Nanobody variants against a Legionellaceae acyl carrier protein

A phenylalanine on a helix, with greasy neighbours to one side and acidic ones to the other, marked our site on this acyl carrier protein from Legionellaceae. Every structure and every verdict on binding here came from computation, not experiment.

The target sequence was: MEQTVEHRVIHLIARTQKIAPEGIDLDQSIDQVVPSSLDLVNFFFDLEDEFDLDIRNDIGKEKTIREITIDIKELIAKKTKYKRSCTL

The starting nanobody was: QVQLVESGGGLVQAGGSLRLSCAASGSPLSDYDVGWYRQAPGKQRELVAAISTNGSTTYADSVKGRFTISRGNAKNTVYLQMNSLSVEDTAVYYCAAWRDPKSPDTGRDILEFYWGQGTQVTVSS

A model of the two together, with the target as the first chain:
Amino acid sequence: MEQTVEHRVIHLIARTQKIAPEGIDLDQSIDQVVPSSLDLVNFFFDLEDEFDLDIRNDIGKEKTIREITIDIKELIAKKTKYKRSCTL
Amino acid sequence: QVQLVESGGGLVQAGGSLRLSCAASGSPLSDYDVGWYRQAPGKQRELVAAISTNGSTTYADSVKGRFTISRGNAKNTVYLQMNSLSVEDTAVYYCAAWRDPKSPDTGRDILEFYWGQGTQVTVSS
Repeated sequence: MEQTVEHRVIHLIARTQKIAPEGIDLDQSIDQVVPSSLDLVNFFFDLEDEFDLDIRNDIGKEKTIREITIDIKELIAKKTKYKRSCTL
Repeated sequence: QVQLVESGGGLVQAGGSLRLSCAASGSPLSDYDVGWYRQAPGKQRELVAAISTNGSTTYADSVKGRFTISRGNAKNTVYLQMNSLSVEDTAVYYCAAWRDPKSPDTGRDILEFYWGQGTQVTVSS
């Protein structure tokens, strides 16, 4: 069963911040939920690994978790269209 | 823009030491937080060590006491000294640089990251 992008993002935060996933609100900004600067950077690197994405666009630290999931869905859709070769 | 190049990887016996270098061009690395990450085949990339612009350091539990991150600002380089290596330390090691996303001095609400191409470390038993 495929889990939603929202579910995967929430559980990534919960795992890395060691908090209950039920306590995470999609309408909180990511910098509020992830209080440490290093943890915030690692969260974005973990997003790249989780979804196999290259996040080259700057992502605002004040984006909500909901807005981030929308951005991820858009990046996944773009990658599916360009899935020919990723070798450099 | 910052370009990062890792070097110093190689083959080493368990118990041995290596020093990795992350040399930067384009901007002074002293303006960035810098981290070393590693990725073994089939595993997720993980933080190994980080050093902030003010010199504060953070280490993964698995490397505390064995690895040391430091800056060589005169050479625009960040180092990772790795001692007491074991087979579990085998991975591609990457350096990354970023501006502190929570710093009021960034002037942007947007994260800025740079990655190197990686250097292989192989620890044989």

With both chains numbered sequentially, rather than by an antibody scheme, that phenylalanine was Phe45. The binder's Tyr37, Phe113 and Trp115 gathered around it, while its Trp98 covered target Leu38 and Val41. Each trial was compared with the baseline, the best design up to that point.

The first trial, D100P with I110M in CDR3, was predicted to weaken binding. Binder Asp100 had hydrogen-bonded to target Ser37, while Ile110 had only grazed the target's loop. Proline could not supply that side-chain bond, but with no reliable pose for the variant, the cause stayed uncertain.

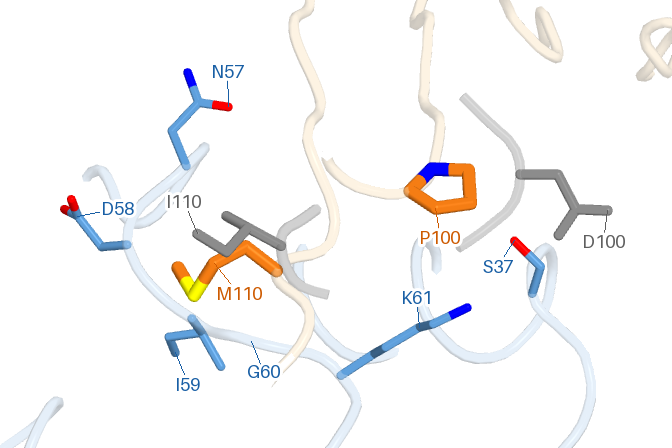
D100P and I110M near target Ser37 and Asn57 through Lys61, with old side chains gray, new ones orange and target residues blue. The close-ups each come from a single predicted structure, whose polar contacts are dashed; the text counts only contacts that most of the models share.

Next, D109S and L111I, also in CDR3, left predicted affinity essentially unchanged, so the baseline stayed. Binder Ser109 gained a backbone hydrogen bond with target Lys61, and Ile111 rested on target Phe44 as leucine had.

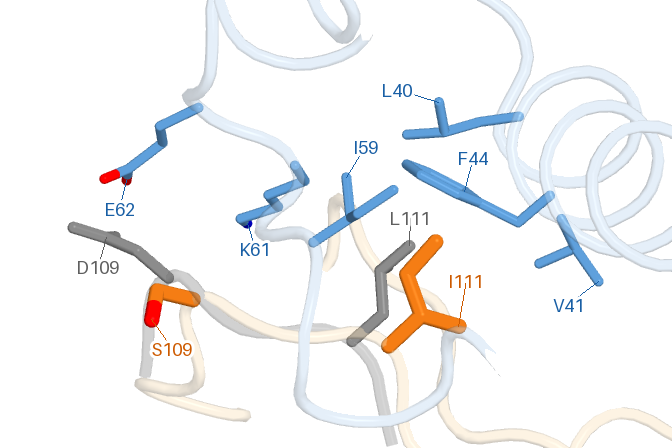
D109S and L111I near target Phe44, Lys61 and Glu62.

A50Y in CDR2, together with D109E, was expected to enhance affinity, and both were carried forward. Binder Tyr50 offered target Leu38 a ring in place of a methyl group. Where Asp109 had skimmed the target's loop, the longer glutamate formed a salt bridge and a backbone hydrogen bond with Lys61. The pose also shifted, pairing binder Asp100 with that lysine, so neither substitution could claim sole credit.

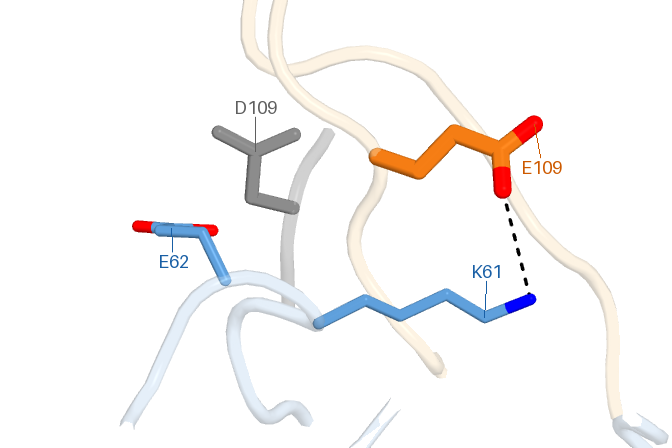
D109E beside target Lys61 and Glu62.

The CDR3 pair P101A and F113R was predicted to strengthen binding greatly and gave the next baseline. Binder position 101 had no stable contact before or after. Phe113 had touched target Phe44 and Asn57, whereas arginine lay across Val41 and Phe45, formed a salt bridge with Glu48 and hydrogen-bonded to the Ile55 backbone. A hydrocarbon stem with a charged tip plausibly suited this border between greasy and acidic surfaces, although F113R was not tested alone.

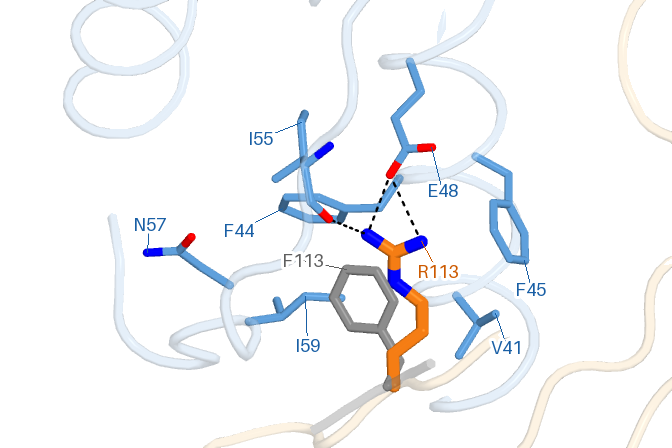
F113R among target Val41, Phe44, Phe45, Glu48 and Ile55.

With D100G and E112D, expected affinity fell sharply. Glycine gave up binder Asp100's bonds to target Ser37 and Lys61. Binder Asp112 found a hydrogen bond to target Asn57, where glutamate had merely brushed Asp58, but that apparently did not compensate.

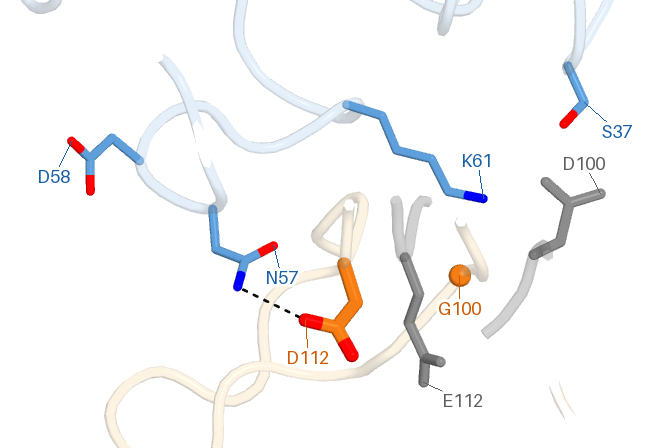
D100G and E112D near target Ser37, Asn57, Asp58 and Lys61.

Combining W98S with D100I was predicted to weaken binding severely. This removed the CDR3 ring covering target Leu38 and Val41, along with the carboxylate serving Ser37 and Lys61. The resulting pose was too uncertain to interpret.

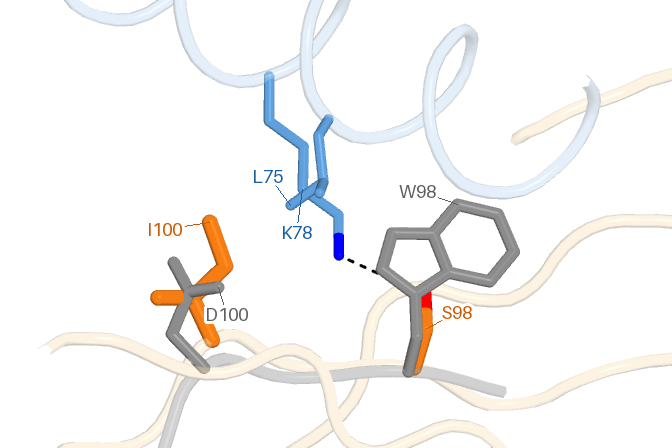
W98S and D100I, with the old binder laid onto the new pose, near target Leu75 and Lys78.

L111I with R113Y was expected to reduce affinity greatly. Binder Ile111 preserved leucine's contacts with target Leu40, Val41, Ile59 and Lys61. Tyr113 still reached target Phe45 and Ile55 but lost the Glu48 salt bridge, making the missing charge a likely contributor.

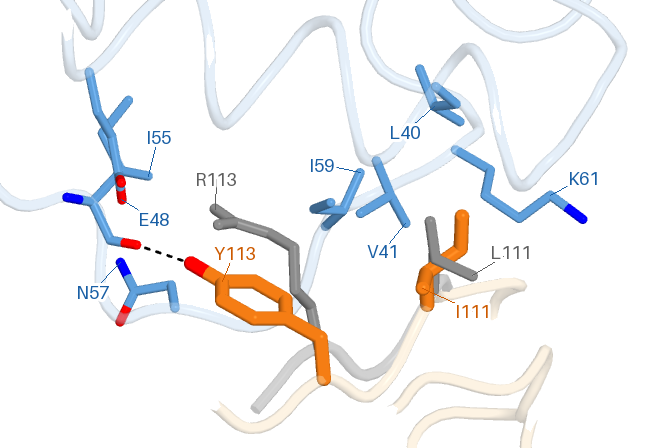
L111I and R113Y among target Leu40, Val41, Glu48, Ile55 and Ile59.

Pairing I110V with R113Y was predicted to weaken binding. Binder Val110 kept target Asp58 and added Ile59. This time the tyrosine hydrogen-bonded to target Glu48, perhaps an incomplete replacement for arginine's charge pairing.

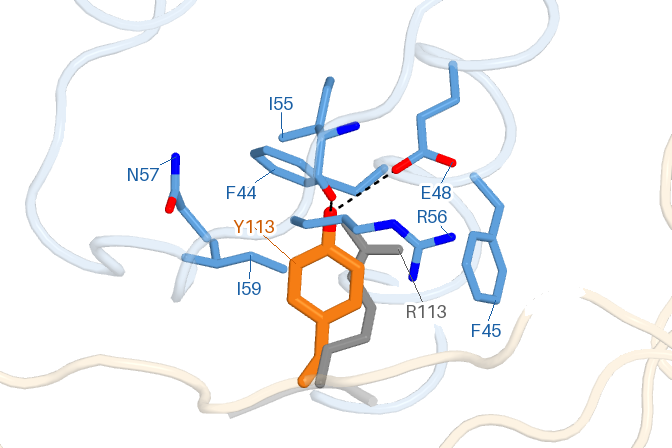
R113Y near target Phe45, Glu48, Ile55 and Ile59.

For W98M and R113L, the prediction was much weaker binding. Methionine scarcely reached target Val41, where tryptophan had covered both it and Leu38. Leucine made a backbone hydrogen bond to target Asp58 but had no polar tip for Glu48 or Ile55. The binder's framework Arg45 also lost its salt bridges.

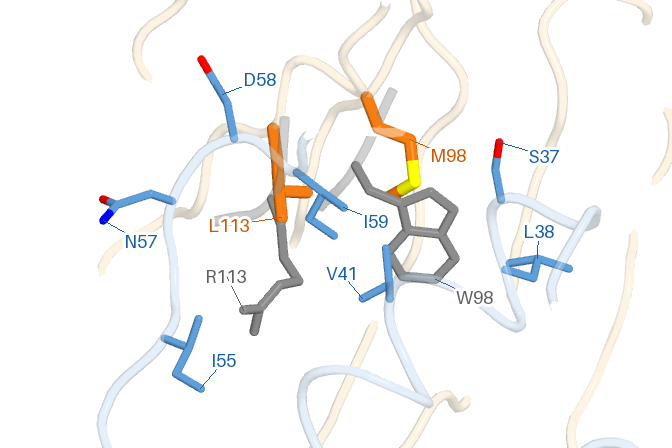
W98M and R113L near target Leu38, Val41, Ile55 and Asp58.

D100Q and I110W together were expected to reduce affinity markedly. Neutral glutamine hydrogen-bonded to target Lys61, without aspartate's salt bridge or its Ser37 bond. Tryptophan abandoned isoleucine's contact with target Asp58, and neighbouring binder Leu111 lost its hold on target Ile59 and Lys61, suggesting that the two loops fitted less well.

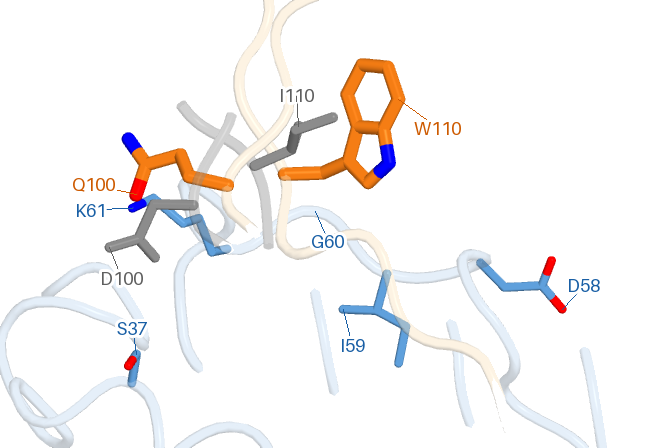
D100Q and I110W near target Ser37, Asp58, Ile59 and Lys61.

The trial of E112A with R113Y was predicted to weaken binding. Binder position 112 remained at the fringe of target Asp58. Tyrosine retained arginine's packing against target Val41 and Phe45 but not its bonds to Glu48 and Ile55, which suggested that packing alone was insufficient.

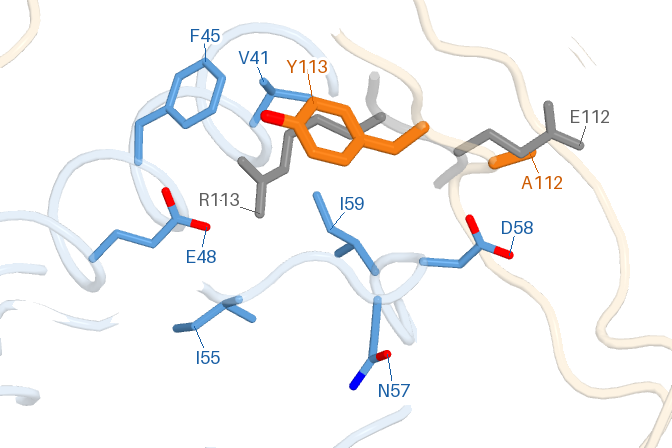
E112A and R113Y near target Val41, Phe45, Glu48 and Asp58.

W98Q plus D100E brought a large drop in expected affinity. Glutamate preserved the charge that had faced target Lys61, while glutamine replaced the ring over Leu38 and Val41 with a polar group. No trustworthy pose emerged to help separate their effects.

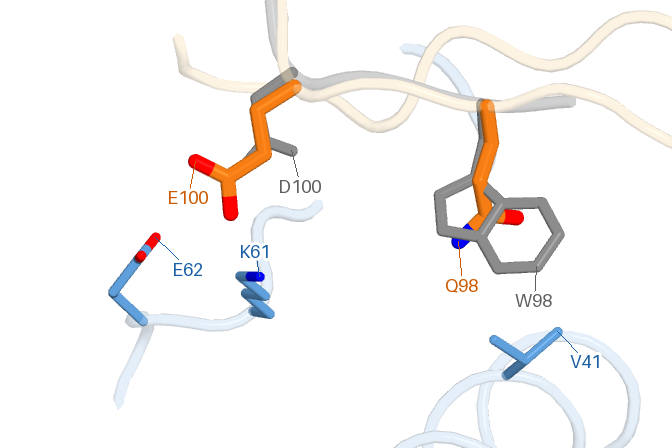
W98Q and D100E, with the old binder laid onto the new pose, near target Val41, Lys61 and Glu62.

A96G with D100F was predicted to weaken binding substantially. Glycine removed binder Ala96's contact with target Phe45. Binder Phe100 settled against target Leu40, Val41, Phe44 and Lys61, but this extra packing apparently could not repay the loss of that methyl group and aspartate's polar bonds.

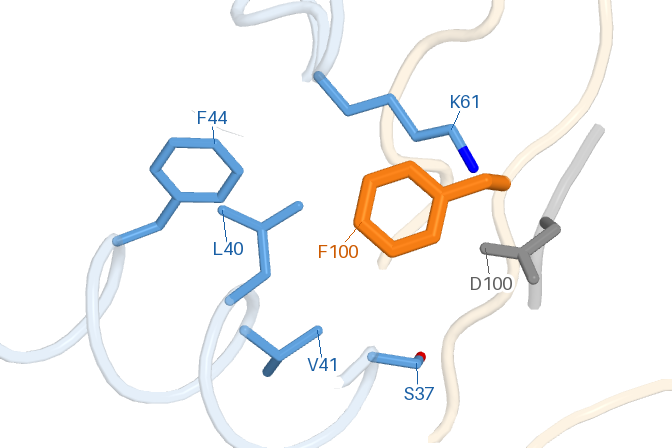
D100F among target Ser37, Leu40, Val41, Phe44 and Lys61.

D31I in CDR1, combined with E109D, was expected to enhance affinity, and this became the baseline. Binder position 31 made no lasting contact in either form. Asp109, the starting residue, kept glutamate's backbone bond and packing with target Lys61, despite sitting near the like-charged Glu62. Binder Arg108 added packing against that glutamate, but the contacts did not clearly explain the gain.

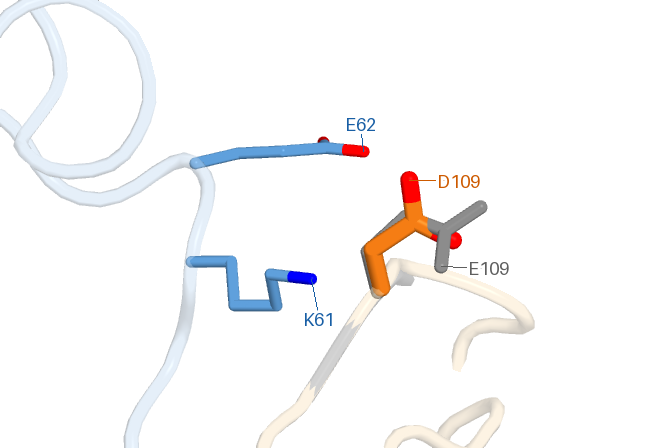
E109D beside target Lys61 and Glu62.

Y50F and R113E were predicted to weaken binding greatly. Binder Phe50 still lay against target Leu38. Glu113 paired with target Arg56 and surrendered arginine's contacts, plausibly because a negative charge was unwelcome near Glu48.

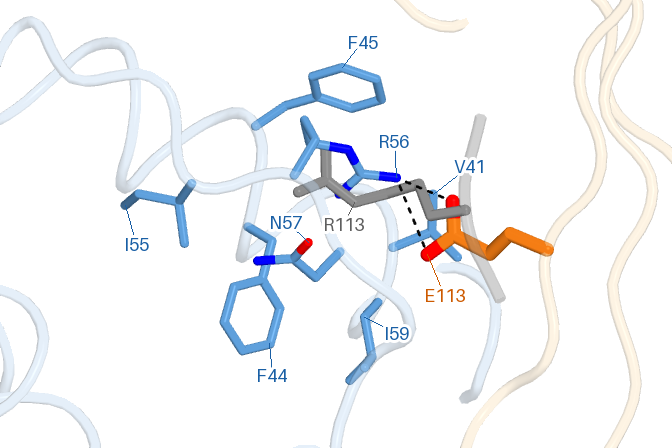
R113E near target Val41, Phe45, Ile55 and Arg56.

E112L alongside R113Y was expected to reduce affinity steeply. Binder Leu112, like glutamate, hardly met the target. Tyrosine hydrogen-bonded to target Glu48, Arg56 and Asn57, yet again lacked the salt bridge, and binder Leu111 and Trp115 lost some packing. Neutral hydrogen bonds seemed a poor exchange for arginine's charge and fit.

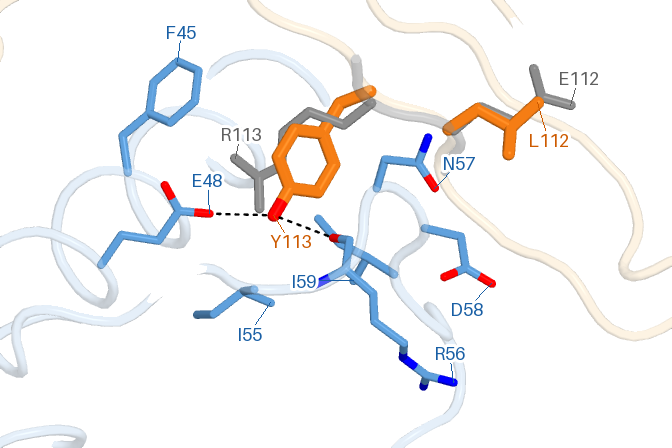
E112L and R113Y near target Phe45, Glu48, Arg56, Asn57 and Asp58.

The best design overall came from the fourteenth trial. It carried D31I, A50Y, P101A and F113R, had a confidently modelled interface, and was predicted to bind far more strongly than the start.

Its sequence was: QVQLVESGGGLVQAGGSLRLSCAASGSPLSIYDVGWYRQAPGKQRELVAYISTNGSTTYADSVKGRFTISRGNAKNTVYLQMNSLSVEDTAVYYCAAWRDAKSPDTGRDILERYWGQGTQVTVSS

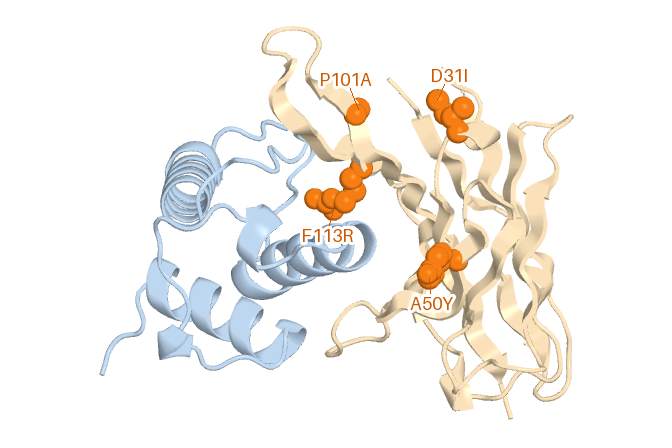
The whole final complex, with the target pale blue, the binder pale orange and side chains differing from the start as orange spheres.

So what did this target want from a binder? The predictions favored hydrophobic cover for its helix: binder Leu47, Tyr50 and Trp98 over target Leu38, and binder Tyr37, Ala96 and Trp115 around target Phe45. They favored complementary charges around that patch, especially binder Arg113 reaching target Glu48 and a short, acidic binder Asp100 between target Ser37 and Lys61. Binder Arg45 and Arg108 met further target acids, while Asp109 and the aliphatic Leu111 held the target's loop backbone to backbone.

The predictions disfavored variants with a neutral or acidic residue at binder position 113, a smaller replacement for Trp98, or any tested replacement for Asp100. Because substitutions came in pairs, those preferences remained inferences, but new contacts repeatedly failed to rescue predicted affinity once the charge at 100 or 113 was gone.